Researcher: The target is 7,8-dihydroneopterin aldolase from an unclassified Candidatus Peregrinibacteria: MDTIHIEDLMLSTCIGITDEERSKPQTVKISVWLRTDISKAAKTDDINDTIDYAEVAKQIQILGKQERKTIERFAEDISQMILQKFDTNDVSVSVRKYCLEETDSVAITIHRSLTS

The starting binder is a nanobody: QVQLVESGGGLVQAGDSLRLSCAASGRDSSIKAAGWFRQALGKEREFVAVISWNKPYTYYTDSVKGRFTISRDNAKNTVYLQMNSLKPEDTAVYYCARSTSRNFVYLTPSEQYDYWGQGTQVTVSS

Where do they meet?

Modeller: On target helices and loops, mainly around Ile47 to Glu55 and Leu83 to Asn89. The binder contributes Ser101 to Tyr106 from CDR3, Lys55 and Tyr57 from CDR2, and Lys32 from CDR1, numbered sequentially along the chain. All structures and binding outcomes here are computed, with no experiment behind them.

Researcher: With that design as the baseline, which way does Asn103Met/Val105Arg shift predicted affinity?

Modeller: Sharply downward. Binder Asn103 normally hydrogen-bonds to the target backbone at Ile47, Thr50 and Asp52, while binder Val105 rests against target Glu55, Lys85 and Phe86. The mutant cannot be placed reliably, so contacts cannot show which change is responsible.

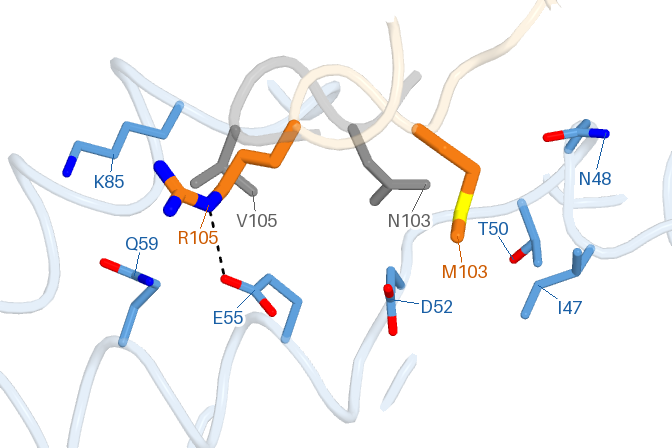
Asn103Met/Val105Arg near target Ile47, Asp52 and Glu55, with old side chains gray, new ones orange and target residues blue. In every panel, a dashed line is a polar contact in that particular model; the discussion ignores those that don't recur across predictions.

Researcher: Is Ser101Thr/Asn103Ser expected to bind more tightly or more loosely?

Modeller: Far more loosely, with no dependable binding pose. Threonine adds a methyl where Ser101 hydrogen-bonds to target Asn48. Serine may be too short to reach Asn103's backbone partners, though the two effects are not separated.

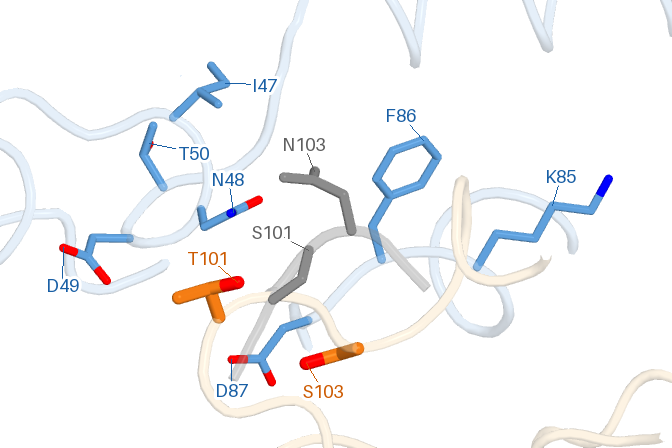
Ser101Thr/Asn103Ser overlaid on the baseline pose, near target Asn48 and Thr50.

Researcher: Would Phe104Gln be predicted to bind less well than the baseline?

Modeller: Yes, less well. Phenylalanine lies against target Lys85, Phe86 and Asp87 and shares a backbone hydrogen bond with Lys85. Glutamine only grazes Lys85, and binder Tyr57 loses contact with target Gln84. The ring probably helps seat the loop.

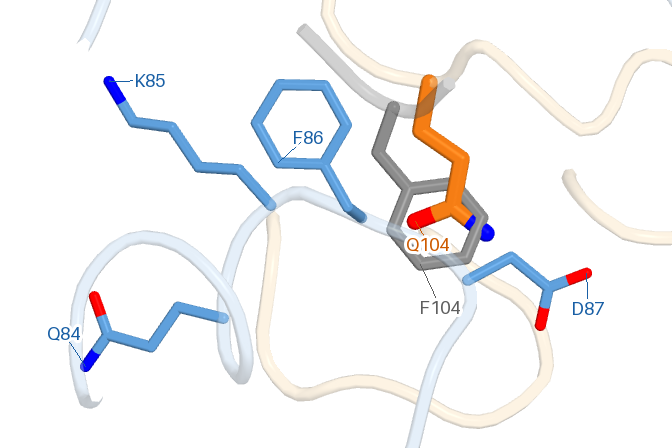
Phe104Gln beside target Gln84 to Asp87.

Researcher: What is the modelled effect of Lys32Asn/Val105Asn on binding?

Modeller: Negative. Asn105 keeps valine's contacts and adds a hydrogen bond to target Glu55, but neutral Asn32 gives up the salt bridge to target Asp87. Binder Ser101 and Tyr57 also lose target Asn48 and Lys85, respectively. The losses seem to outweigh the gain.

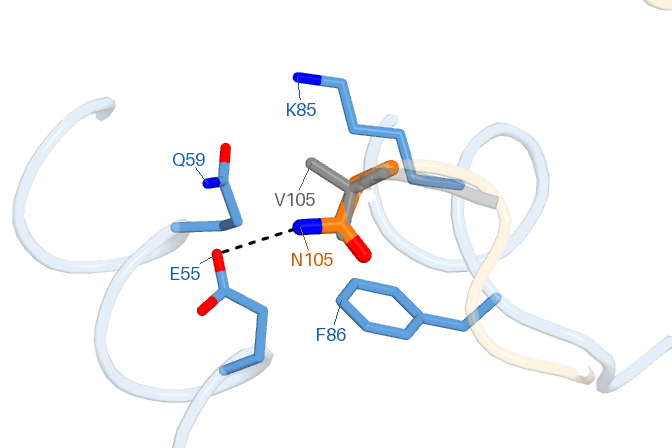
Val105Asn among target Glu55, Gln59, Lys85 and Phe86.

Researcher: Does Asn103Val/Tyr106Arg give a computed gain in affinity?

Modeller: No, a large reduction. Arg106 replaces tyrosine's hydrogen bond to target Asp52 with a salt bridge, but Val103 merely leans on Asp52, lacking the amide that bonds to the target backbone. Binder Val105 also loses target Phe86. The new charge pair apparently cannot compensate.

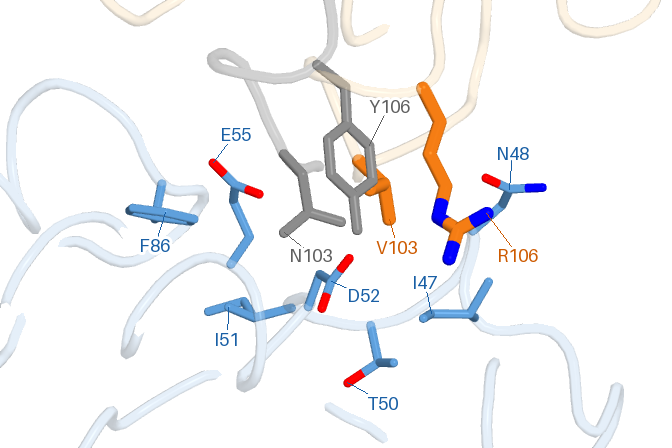
Asn103Val/Tyr106Arg near target Thr50, Asp52 and Glu55.

Researcher: True or false: Phe104Leu/Tyr106Phe changes predicted binding very little.

Modeller: False; it deteriorates greatly. Leu104 holds target Lys85 but loses Phe86 and Asp87. Phe106, without the hydroxyl, loses target Asp52 and keeps Glu55. Binder Ser101 also releases target Asn48, so two conservative-looking changes thin out contacts along CDR3.

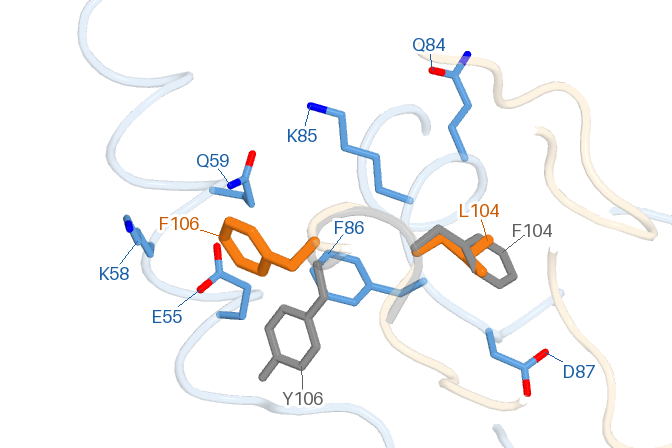
Phe104Leu/Tyr106Phe near target Glu55, Lys85 and Phe86.

Researcher: In which direction does Phe104Pro move expected affinity?

Modeller: Steeply downward, and the binder's placement becomes uncertain. Proline removes both the aromatic ring and the backbone NH and restricts the loop's shape, any of which could upset the pairing with target Lys85.

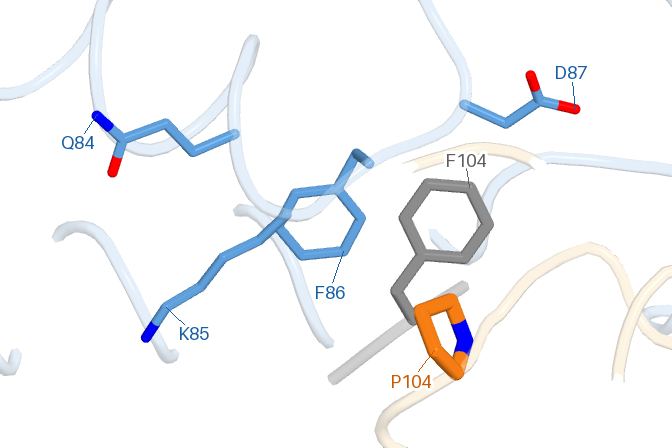
Phe104Pro beside target Lys85, Phe86 and Asp87.

Researcher: Is modelled binding tighter or looser with Phe104Ala/Tyr106Asp?

Modeller: Much looser, without a trustworthy pose. Alanine presumably cannot cover the surface that Phe104 does, and Asp106 would bring negative charge toward the target's acidic Asp52 and Glu55.

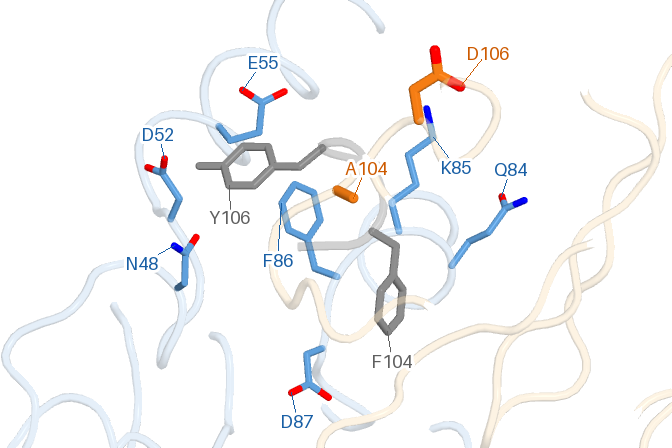
Phe104Ala/Tyr106Asp near target Asp52, Glu55 and Phe86.

Researcher: Would Tyr57Leu/Asn103Asp weaken predicted binding?

Modeller: Yes, severely, and no clear docking emerges. Leucine replaces a ring lying against target Gln84 and Lys85. Aspartate keeps Asn103's shape but cannot donate hydrogen bonds to backbone carbonyls, and its charge may repel target Asp52. Either change could contribute.

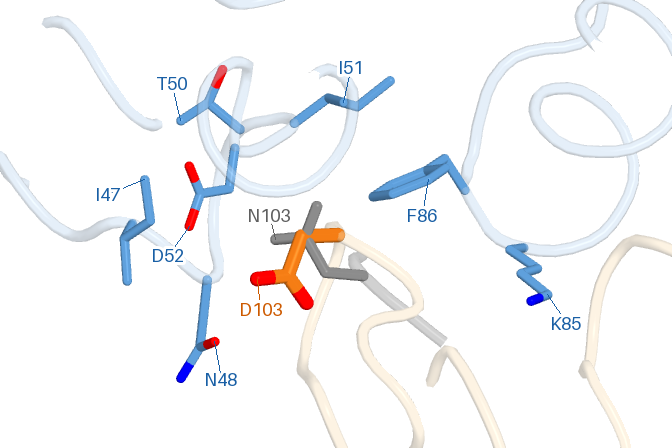
Asn103Asp overlaid on the baseline pose, near target Ile47, Thr50 and Asp52.

Researcher: What is the computed effect of Asn103Leu/Tyr106Trp on binding?

Modeller: Strongly negative. The pose is too uncertain to read, but leucine lacks Asn103's polar amide, and the bulkier tryptophan lacks the hydroxyl that Tyr106 offers target Asp52.

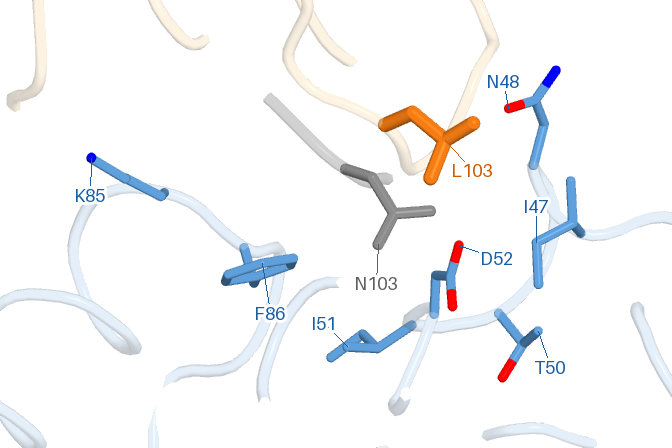
Asn103Leu overlaid on the baseline pose, near target Thr50, Ile51 and Asp52.

Researcher: Is Phe104Ile predicted to gain affinity?

Modeller: No, it reduces it. Isoleucine only brushes target Lys85. Binder Pro56 picks up target Gln84 as binder Tyr57 loses it, while binder Arg102 loses a backbone bond to target Asp87 and binder Asn103 leaves target Phe86. Hydrophobicity alone seems insufficient at 104; the flat ring probably matters.

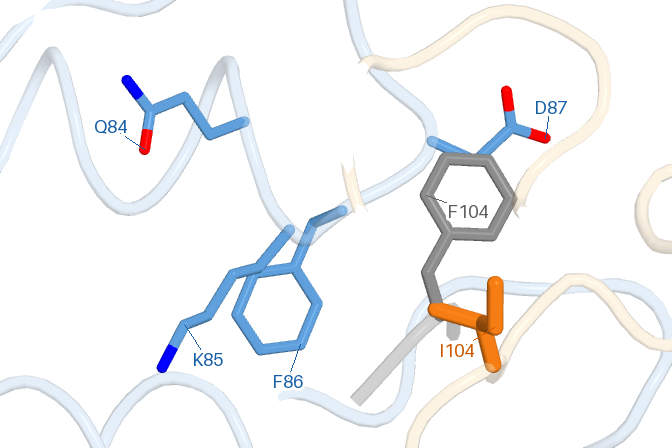
Phe104Ile beside target Gln84 to Asp87.

Researcher: True or false: Lys55Tyr leaves modelled binding about the same.

Modeller: False; it worsens greatly, with no reliable placement. Lysine hydrogen-bonds to target Asn89 and the backbone of Leu83 and Thr88. A rigid ring probably cannot stand in for that flexible, positively charged donor.

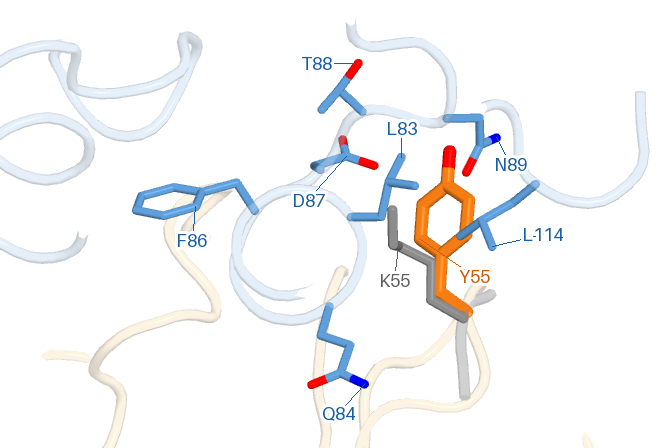
Lys55Tyr overlaid on the baseline pose, near target Leu83, Thr88 and Asn89.

Researcher: Which way does Arg102His shift predicted affinity?

Modeller: Downward. Histidine preserves the backbone pairing with target Asn48 and Asp87, along with the packing. However, arginine's bonds to target Thr36 and the Asp37 and Asp49 backbone disappear, and its Asp87 salt bridge becomes a hydrogen bond. Reach and charge both appear useful.

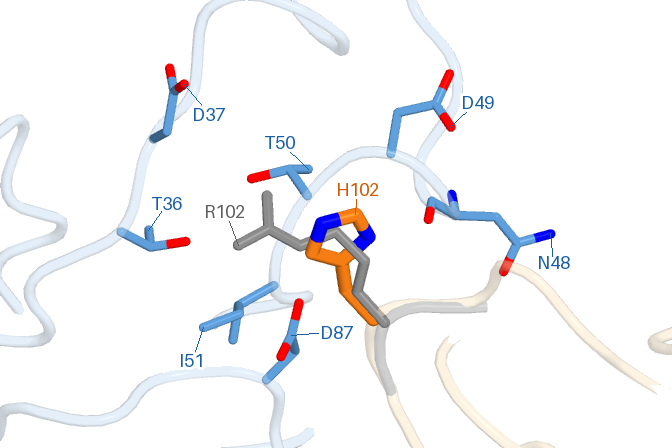
Arg102His among target Thr36, Asp37, Asp49 and Asp87.

Researcher: Is Ser30Glu/Asn103Phe expected to hold the target more tightly or more loosely?

Modeller: Far more loosely, and its docking is unresolved. Ser30, in CDR1, hardly reaches target Lys40. A bulky ring in Asn103's polar niche is the likelier cause, though this pair cannot establish that.

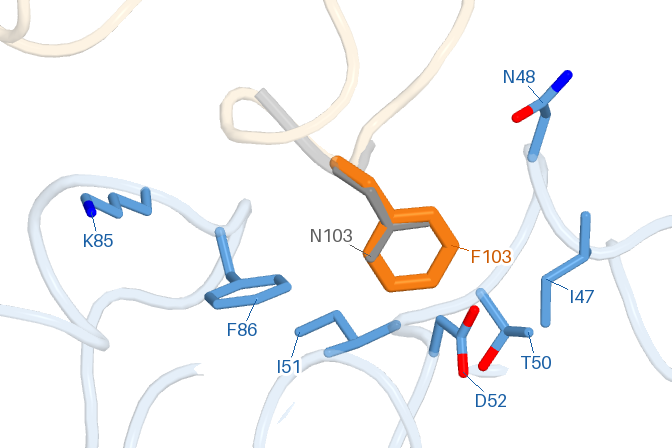
Asn103Phe overlaid on the baseline pose, near target Ile51, Asp52 and Phe86.

Researcher: Would Trp53Leu/Lys55Arg be predicted to bind less well?

Modeller: No, better, and it becomes the baseline. Arg55 keeps lysine's hydrogen bonds, adds one to the target's Phe86 backbone, forms a salt bridge with Asp87 and lies against Gln84 and Leu114. Binder Asn54 also gains a bond to target Asp87. Arginine's broad, charged tip plausibly explains the gain. Neither residue at binder position 53 makes lasting target contact, but an indirect contribution remains possible.

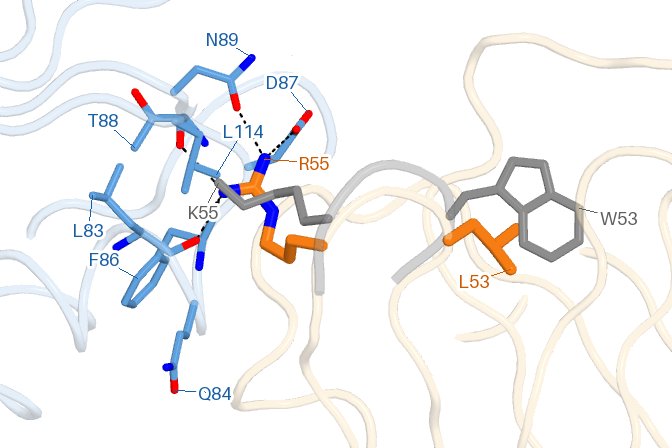
Trp53Leu/Lys55Arg with target Leu83, Phe86, Asp87 and Leu114.

Researcher: On that baseline, what is the modelled effect of Phe104Gln/Val105Ser?

Modeller: Strongly negative. Both polar replacements only skim the target, giving up the packing across its Glu55, Lys85, Phe86 and Asp87. Binder Lys32 also loses its salt bridge. This fits the earlier loss with Phe104Gln alone.

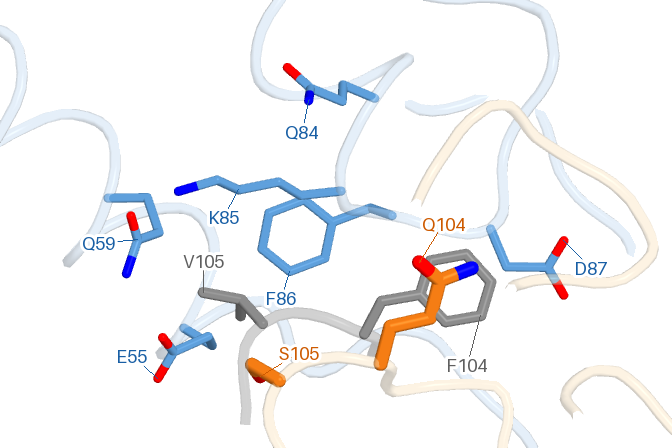
Phe104Gln/Val105Ser near target Glu55, Lys85 and Phe86.

Researcher: Does Arg55Gln/Tyr57Gly raise computed affinity?

Modeller: No, it lowers it greatly. Gln55 still bonds to target Thr88 and Asn89 but forms no salt bridge, and glycine removes the ring against target Gln84 and Lys85. Binder Lys32 and Asn54 also lose target Asp87. New contacts from binder Pro56, Thr58 and Val105 apparently fall short of compensating.

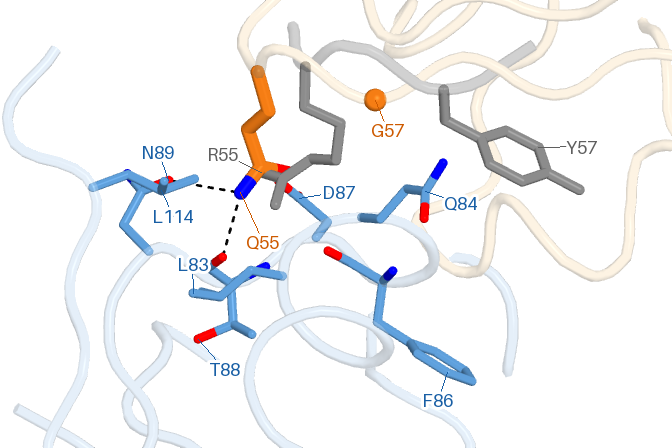
Arg55Gln/Tyr57Gly near target Gln84, Asp87, Thr88 and Asn89.

Researcher: True or false: Tyr106Thr changes predicted binding very little.

Modeller: False; it improves, and the change is kept. Tyrosine in this baseline touches target Asp52 and Glu55, whereas threonine touches only Glu55. Binder Val105 regains its backbone hydrogen bond to target Lys85, present at the start but absent after Trp53Leu/Lys55Arg. The smaller residue may let the loop settle, although its own contacts do not explain the gain.

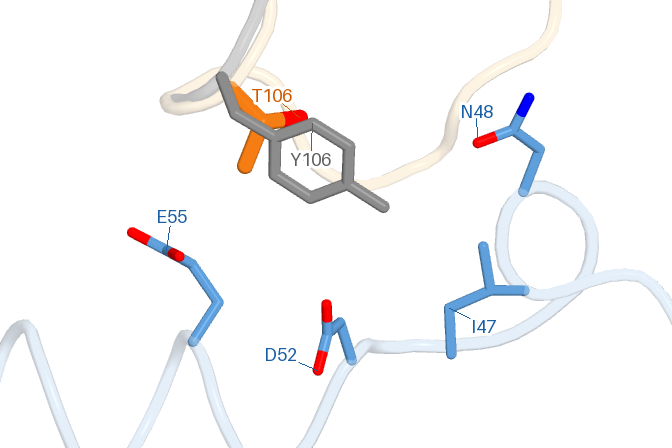
Tyr106Thr near target Asp52 and Glu55.

Researcher: Which design comes out best overall?

Modeller: Trp53Leu/Lys55Arg/Tyr106Thr, which has a confidently modelled interface and is predicted to bind far better than the start: QVQLVESGGGLVQAGDSLRLSCAASGRDSSIKAAGWFRQALGKEREFVAVISLNRPYTYYTDSVKGRFTISRDNAKNTVYLQMNSLKPEDTAVYYCARSTSRNFVTLTPSEQYDYWGQGTQVTVSS

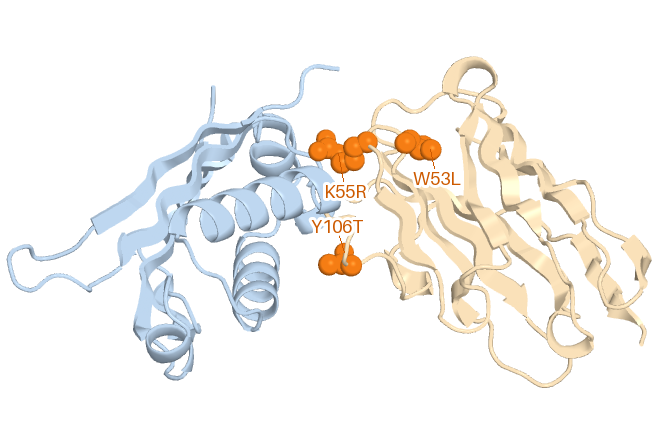
The final complex, with the target pale blue, the binder pale orange and the Trp53Leu/Lys55Arg/Tyr106Thr side chains as orange spheres.

Researcher: What does this target want from a binder?

Modeller: The predictions favor positive charge around target Asp87, from binder Lys32, Arg55 and Arg102, and hydrogen bonds to exposed target backbone, from both arginines and Asn103. They also favor covering target Gln84 to Phe86 with the binder's aromatic Phe104, supported by Val105 and Tyr57. At binder position 106, compact threonine is preferred to tyrosine, at least alongside Leu53 and Arg55.

They argue against glutamine, isoleucine or proline at 104, histidine at 102 and tyrosine at 55. Every mutant that replaces Asn103 fares far worse too. Each carries a second change, so that evidence is less direct, but it favors keeping this small, neutral amide against the target backbone.